# Mutating a helical minibinder against a Rhizobium DUF6894 protein

Target, a DUF6894 domain-containing protein from an unclassified Rhizobium (possibly a single domain of it): MQTLFLHLRKGDVIVRDAEGQDFETILAAKDAAAGSLREISAEQLIANQRLLIDSIEIRDAQDRLLATVNTDETILPLLPWRLQKA

Starting design, a 91-residue minibinder: MEDRIEQKAEDIMEYIKKNYPGDKELIEAFEDFFDKIIRYLDNGGNKEYLEKALRGLDRVQRYAREEYDDDEELIKLLRRLKIRLMAEFAQ

Structure prediction before any mutation:
Amino acid sequence: MQTLFLHLRKGDVIVRDAEGQDFETILAAKDAAAGSLREISAEQLIANQRLLIDSIEIRDAQDRLLATVNTDETILPLLPWRLQKA
Amino acid sequence: MEDRIEQKAEDIMEYIKKNYPGDKELIEAFEDFFDKIIRYLDNGGNKEYLEKALRGLDRVQRYAREEYDDDEELIKLLRRLKIRLMAEFAQ
């Protein structure tokens, strides 16, 4: 268990996660971030809006970047093959 | 999008009242947060209310982490709502 911070990035703007959350592993934090990004993206698609959030940056208490979860990487594998772009 | 934020908050309030009806501190903390969300929605998306809501949700999240760390569903619901509010704030 360690406290990790899931900061949200939109372009030049970062909205910081002040409290953080406890995760057993960095992989668990990545899965949680991906789930949230997919949820936000689904809402935007339903609202007929462009996907606005670029990524979640996962950092530790010393602000070291441990992982980045990009929105497009969480969504593209779920799309039909002819819509997927690399 | 604001309708989905309100619905998520209502779902969490229902969860808290069903599972922890005797925890007045948790219920009051979440109600204080929910009031900030309603003010945000009623005041044309004023980010000052959204910032206050985010800080209130941090308090609820801390309380849940300290008192209900074994309730993975509550922790997930709070996390997802917080990230959703952060996305709203980024707009």

The target site combined strand residues such as Leu8, Lys10 and Val15, a helical face including Ser36, Glu39, Ile40 and Glu43, and an acidic stretch carrying Asp17, Glu19 and Asp22. In the starting design, binder helix 4 touched both the strands and the helix, binder helix 3 faced the acidic stretch, and binder helix 1 reached target Glu39 and Glu43.

All structures and changes in binding described here came from computation, not experiment. Each variant was made from the running best, initially the starting design, and compared with it.

## Arginine 80 to tyrosine, alanine 90 to methionine

Predicted affinity decreased. Binder Met90 extended the alanine's contact with target Lys10 to Leu8, Arg9 and Val15. Binder Tyr80 left target Gly35 for Glu39 and Ile40 and hydrogen-bonded to Glu43, which lost its salt bridge to binder Arg84. That loss may have outweighed the added packing, although neither mutation was tried alone.

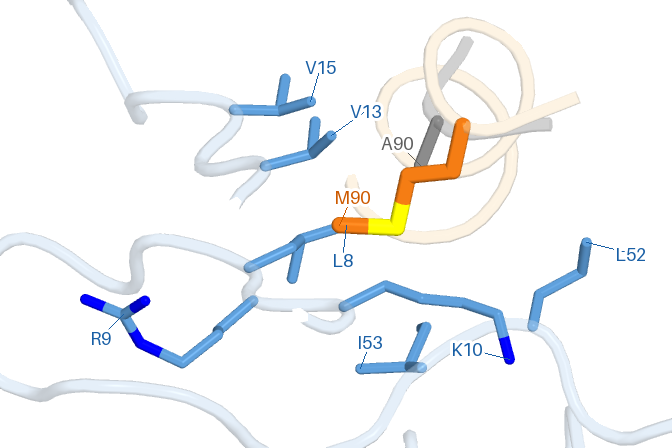
Binder alanine 90 (gray) to methionine (orange), with target residues including Leu8, Lys10 and Val15 in blue. In every panel, a dashed line is a polar contact in that particular model; a bond that most other predictions lack is treated as absent in the text.

## Aspartate 58 to asparagine, arginine 65 to histidine

This pair was predicted to be tolerated, without displacing the running best. Binder Asn58 stayed against target Glu19 and removed a negative charge near target Asp17. Binder His65 gave up the arginine's salt bridges to target Glu19 and Asp22, only grazing Gln21 and Asp22. Less repulsion may have offset less attraction.

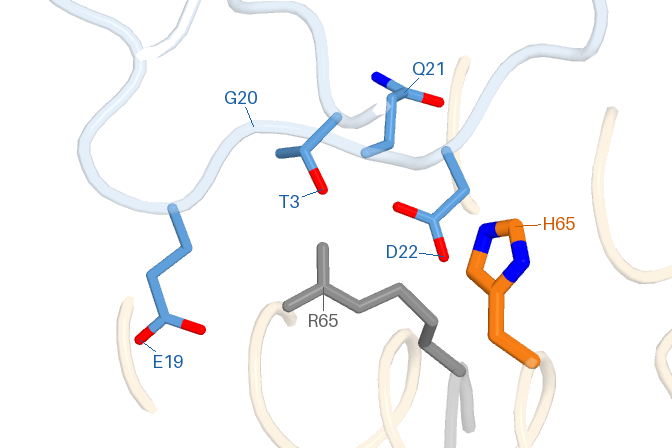
Binder arginine 65 to histidine, beside target Glu19, Gln21 and Asp22.

## Arginine 84 to histidine, methionine 86 to isoleucine

By the model, this variant was far less likely to bind. Binder Arg84 had paired with target Glu43, and binder Met86 had rested against target Leu8, Val15 and Asp17. The variant could not be placed reliably, so its contacts were unknown. A shorter, mostly neutral histidine would be a poor salt-bridge partner, and isoleucine's branch near the backbone may have fitted badly.

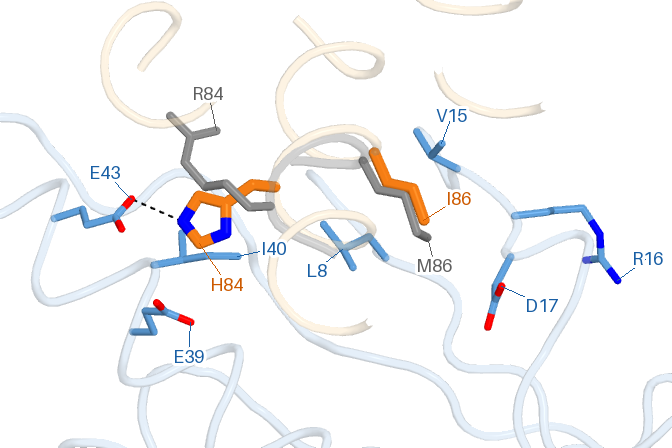
Binder methionine 86 to isoleucine and arginine 84 to histidine, with target Leu8, Val15, Asp17 and Glu43.

## Arginine 80 to lysine, lysine 82 to leucine

These mutations were predicted to weaken binding greatly, and no dependable bound arrangement emerged. Binder position 80, previously against target Gly35, kept its charge. Binder Leu82, however, could not replace the lysine's salt bridge to target Asp17. Leaving that carboxylate without a polar partner was a plausible cause, though an unproven one.

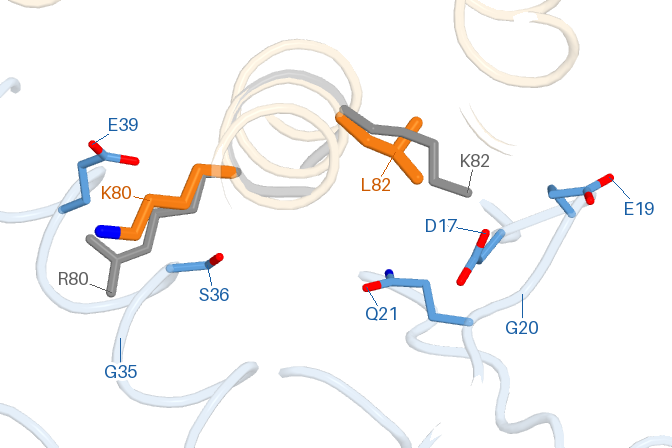
Binder lysine 82 to leucine and arginine 80 to lysine, overlaid on the earlier design's pose near target Asp17, Gly35 and Glu39.

## Methionine 1 to leucine, arginine 80 to tryptophan

The combination was predicted to be damaging. Binder Leu1 lost the methionine's contacts with target Glu43 and Gln44. Binder Trp80 lay against target Glu39, Ile40 and Glu43 instead of Gly35. As with tyrosine, the salt bridge from binder Arg84 to target Glu43 disappeared, and a new one from binder Arg4 apparently did not compensate.

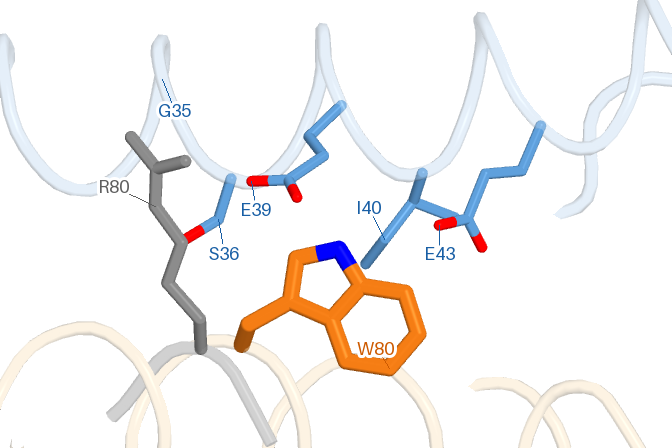
Binder arginine 80 to tryptophan, near target Glu39, Ile40 and Glu43.

## Arginine 62 to glutamine, arginine 80 to tryptophan

Predicted affinity fell. Binder Gln62 still touched target Glu19 but could not form the arginine's salt bridge. Binder Trp80 again covered target Glu39, Ile40 and Glu43, while binder Arg84 and Ile83 lost their respective links to target Glu43 and Ser36. These recurring losses suggested that an aromatic ring at position 80 disturbed its neighbours.

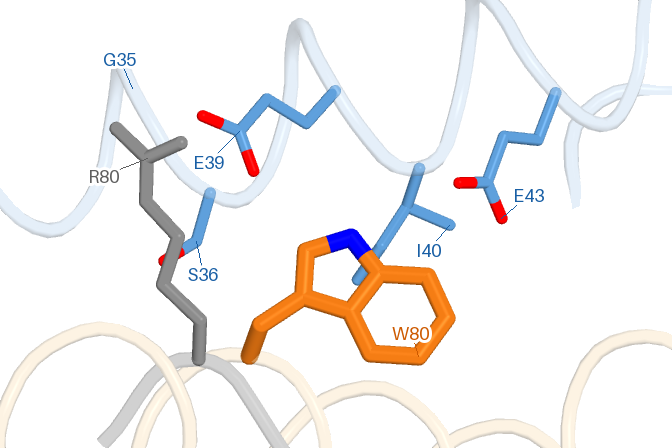
Binder arginine 80 to tryptophan, with target Gly35, Ser36, Glu39 and Glu43.

## Glutamine 61 to methionine, arginine 65 to lysine

Predicted binding was essentially unchanged, and the running best stood. Binder Met61 met target Gln21 rather than Glu19. Binder Lys65 touched target Met1, abandoning the arginine's salt bridges to target Glu19 and Asp22. Those bridges seemed replaceable, perhaps helped by new packing such as binder Ile83 against target Leu8.

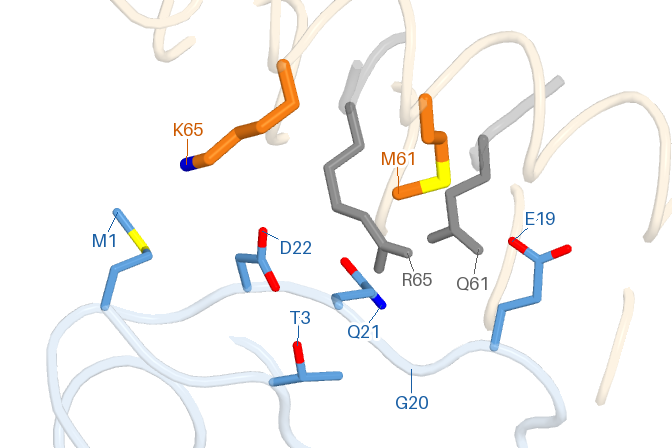
Binder arginine 65 to lysine and glutamine 61 to methionine, near target Met1, Glu19, Gln21 and Asp22.

## Glutamine 61 to leucine, arginine 62 to tryptophan

The variant was about as likely to bind, by the model, and was not kept. Both original binder residues had contacted target Glu19, the arginine through a salt bridge. Binder Leu61 now met target Gln21, and binder Trp62 spread over target Thr3, Gln21 and Asp22. Trading charge pairing for surface contact appeared to be an even exchange.

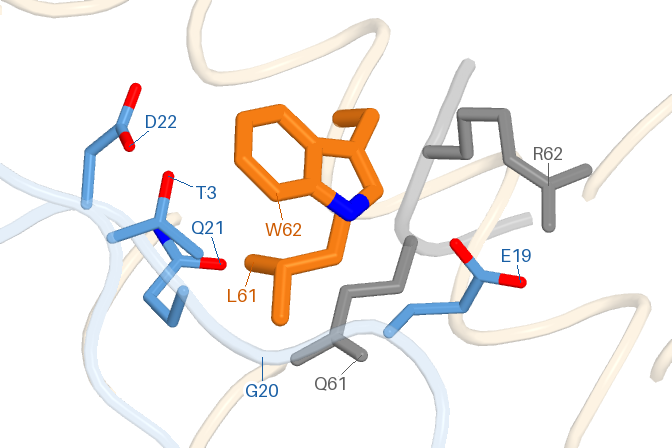
Binder arginine 62 to tryptophan and glutamine 61 to leucine, beside target Thr3, Glu19, Gln21 and Asp22.

## Lysine 8 to phenylalanine, phenylalanine 89 to alanine

Together these were predicted to be tolerated, leaving the running best in place. Binder Lys8 had touched target Glu39 and paired with Glu43, while binder Phe89 had leaned on target Val15. Neither replacement held a steady contact, suggesting that these interactions contributed little in the starting design.

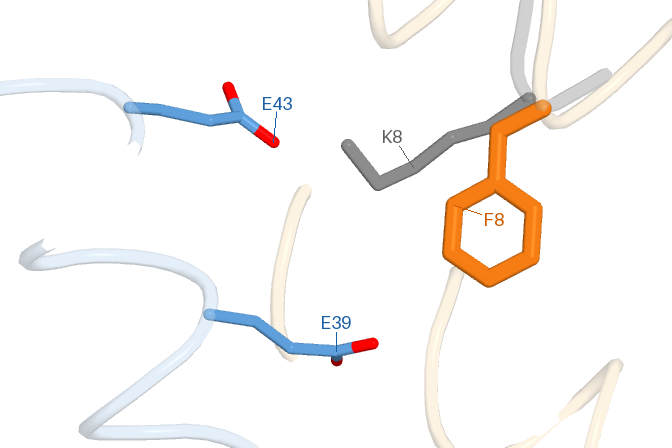
Binder lysine 8 to phenylalanine, with target Glu39 and Glu43.

## Arginine 62 to asparagine, arginine 65 to histidine

This pair was predicted to weaken binding. Binder Asn62 only brushed target Glu19, and binder His65 scarcely reached target Gln21 and Asp22, so both arginines' salt bridges were gone. His65 had been tolerated when a negative charge was removed alongside it. Removing two positive charges opposite an acidic stretch may have been too much.

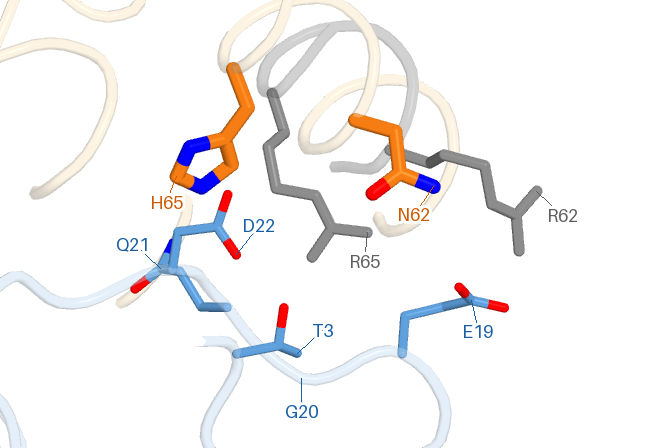
Binder arginine 65 to histidine and arginine 62 to asparagine, near target Glu19, Gln21 and Asp22.

## Lysine 82 to histidine, methionine 86 to leucine

Predicted affinity increased, and this variant became the running best. Binder His82 replaced the salt bridge to target Asp17 with a hydrogen bond and settled against Asp17 and Gln21. Binder Leu86 kept target Leu8 and Asp17 but not Val15. Binder Gln61 and Arg65 also gained hydrogen bonds, to target Gln21 and the Asp22 backbone respectively. Histidine's combination of polarity and a flat ring may have suited this spot, but the credit belonged to the pair.

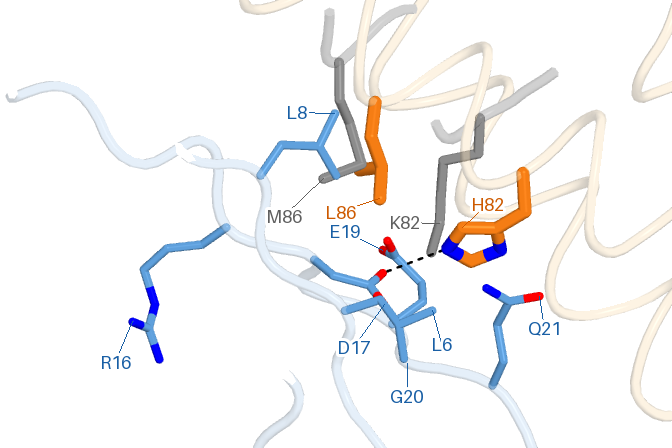
Binder methionine 86 to leucine and lysine 82 to histidine, with target Leu8, Asp17 and Gln21.

## Leucine 54 to asparagine, phenylalanine 89 to isoleucine

Against the new running best, predicted affinity dropped sharply. Binder position 54 lost only a marginal contact with target Glu19, and binder Ile89 still met target Val15. Binder Arg80 and Arg84 lost some packing, but the contacts did not explain so large a drop. Asparagine, a poor helix former, may have unsettled binder helix 3.

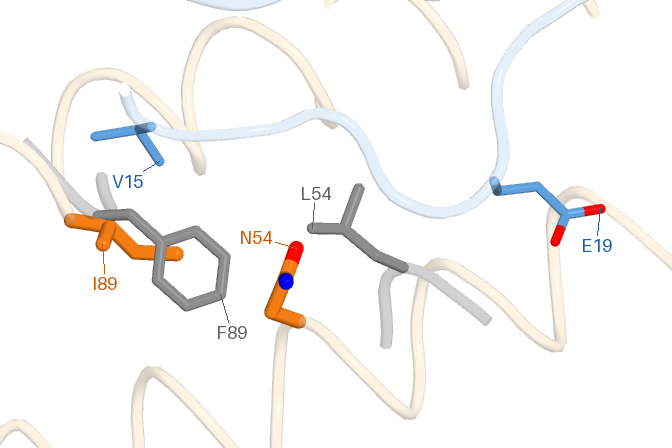
Binder phenylalanine 89 to isoleucine and leucine 54 to asparagine, with target Val15 and Glu19.

## Isoleucine 37 to valine, alanine 90 to tyrosine

The pair was predicted to be advantageous and joined His82 and Leu86 in the running best. Binder Ala90 had touched target Leu52 and hydrogen-bonded through its backbone to target Lys10. Binder Tyr90 nestled among target Leu8, Lys10, Val13, Val15 and Leu52, with hydrogen bonds to the backbone of Leu8, Arg9, Lys10 and Val13. Binder position 37 had no steady target contact before or after. Tyrosine was therefore the likelier contributor, offering a ring to nonpolar side chains and a hydroxyl to the backbone, although it was not tested alone.

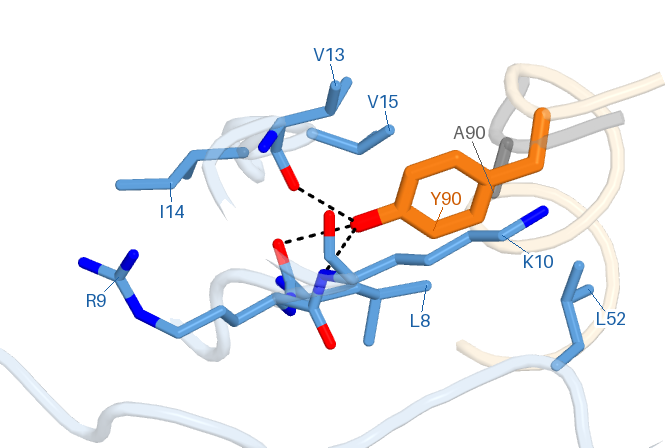
Binder alanine 90 to tyrosine, among target Leu8, Lys10, Val13, Val15 and Leu52.

## Arginine 4 to lysine, histidine 82 to glutamine

By the model, binding became much less likely. Binder Lys4 preserved the contact with target Glu43. Binder Gln82 still hydrogen-bonded to target Asp17 but lost the ring's packing against Asp17 and Gln21, and binder Gln61 lost its hydrogen bond to target Gln21. This suggested that histidine's shape mattered as well as its polarity.

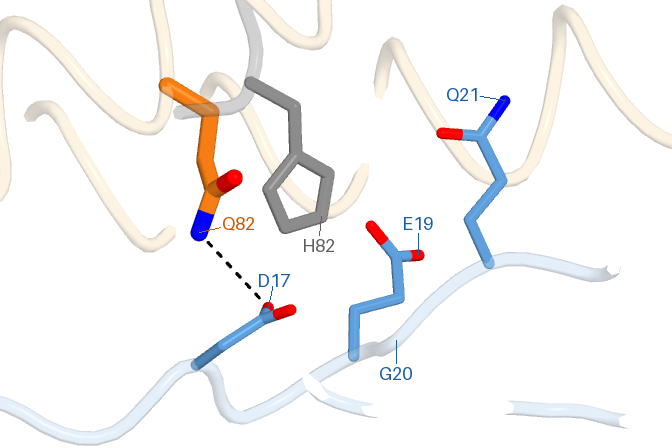
Binder histidine 82 to glutamine, beside target Asp17 and Gln21.

## Alanine 87 to tryptophan, tyrosine 90 to valine

These mutations were predicted to be severely damaging. Binder Trp87 pressed against target Leu8, Ile40, Gln44, Leu52 and Ile53, where alanine had made only light contact. Binder Val90 retained target Lys10 and Val15 but none of the tyrosine's hydrogen bonds. Their loss, crowding by tryptophan, or both could have been responsible.

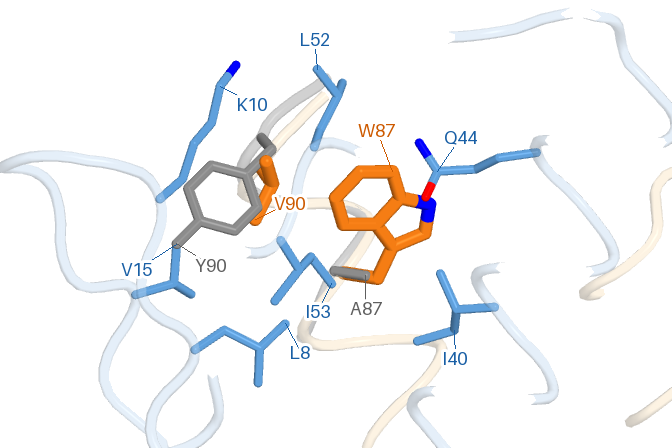
Binder tyrosine 90 to valine and alanine 87 to tryptophan, with target Leu8, Lys10, Ile40 and Leu52.

## Methionine 1 to isoleucine, aspartate 58 to alanine

Predicted affinity held about level, so the running best was retained. Binder Met1 had only skimmed target Glu43, Gln44 and Gln49, and isoleucine skimmed Gln49 alone. Binder Ala58 touched target Glu19 as aspartate had. Neither original side chain appeared essential.

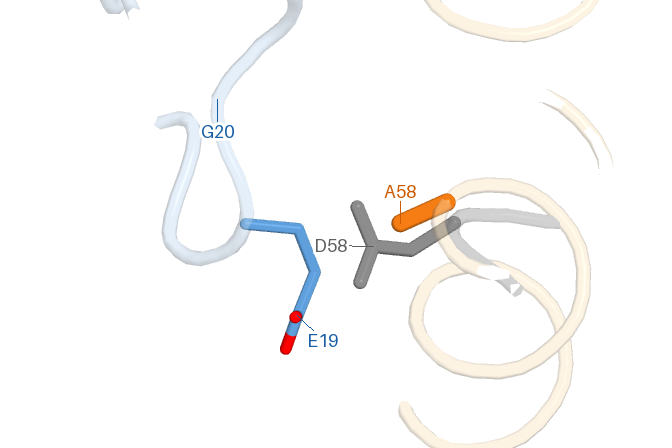
Binder aspartate 58 to alanine, near target Glu19 and Gly20.

## Arginine 79 to glutamine, leucine 86 to alanine

A large decrease in affinity was predicted. Binder Gln79 touched target Gln21, losing the arginine's hydrogen bond to the target Asp22 backbone and its contact with Phe23. Binder Ala86 hardly reached target Leu8 and Val15, both of which leucine had covered in the running best. The shorter side chains probably left gaps, though their separate costs were unknown.

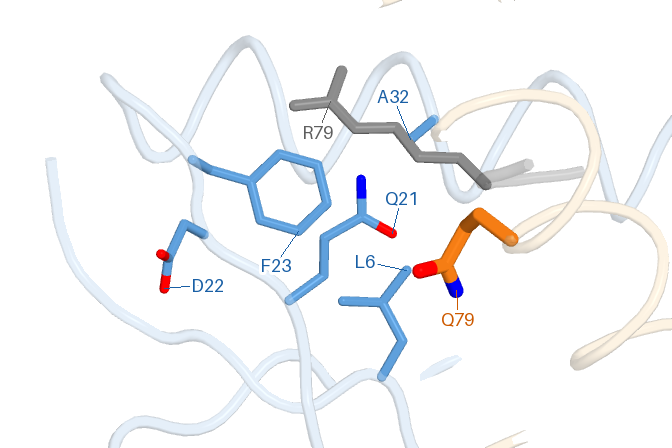
Binder arginine 79 to glutamine, with target Gln21, Asp22 and Phe23.

## Aspartate 69 to serine, tyrosine 90 to arginine

This variant was predicted to bind more weakly. Binder Ser69 removed a negative charge near target Glu24, which in principle should have helped. Binder Arg90, however, only grazed target Lys10, Val15 and Leu52 and lost the tyrosine's backbone hydrogen bonds. A flexible, charged side chain seemed a poor substitute for the ring.

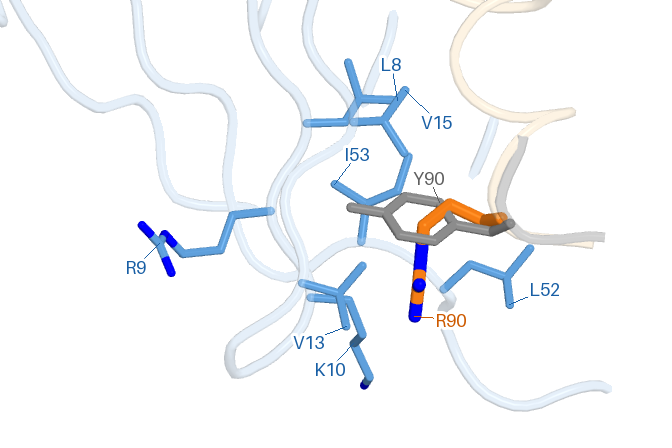
Binder tyrosine 90 to arginine, near target Lys10, Val15 and Leu52.

## The final design and what the target wanted

The overall best design: MEDRIEQKAEDIMEYIKKNYPGDKELIEAFEDFFDKVIRYLDNGGNKEYLEKALRGLDRVQRYAREEYDDDEELIKLLRRLHIRLLAEFYQ

It carried isoleucine 37 to valine, lysine 82 to histidine, methionine 86 to leucine and alanine 90 to tyrosine. Its predicted binding was far better than that of the starting design, and its interface was modelled with confidence.

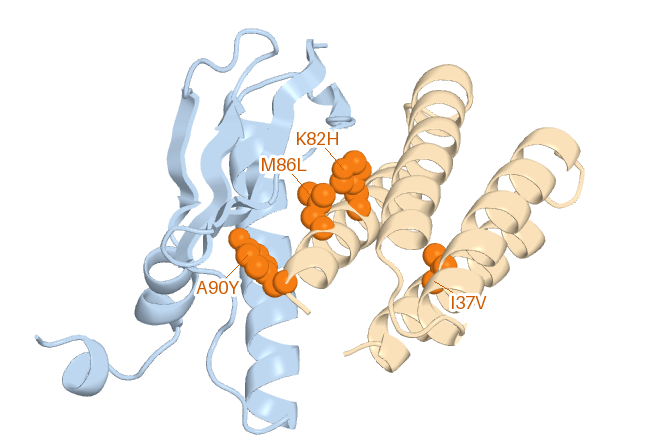
The final complex, with the target pale blue, the binder pale orange and the side chains changed from the start as orange spheres.

The predictions favored an interface carried by binder helix 4, though paired mutations made each position's role an inference. At binder position 90 they favored tyrosine, which combined nonpolar packing with hydrogen bonds to the target's strand backbone. At 82 they favored histidine, a polar ring against target Asp17 and Gln21, and at 86 leucine, a hydrophobic side chain long enough to reach target Leu8 and Val15. Binder Ile83, never mutated, lay against target Leu6 and Ser36. Arginines at binder positions 79, 80 and 84 suited the target's Asp22 backbone, Glu39 and Glu43 respectively.

Binder positions 1, 8, 58 and 61 were more forgiving, and the predictions favored keeping some positive charge at 62 or 65. They disfavored variants with aromatic residues at binder position 80, leucine or glutamine at 82, alanine or isoleucine at 86, or a replacement for Tyr90. Tryptophan at 87 and asparagine at 54 also warranted caution. Added bulk alone was not rewarded: the favored side chains packed closely while satisfying nearby polar groups on the target.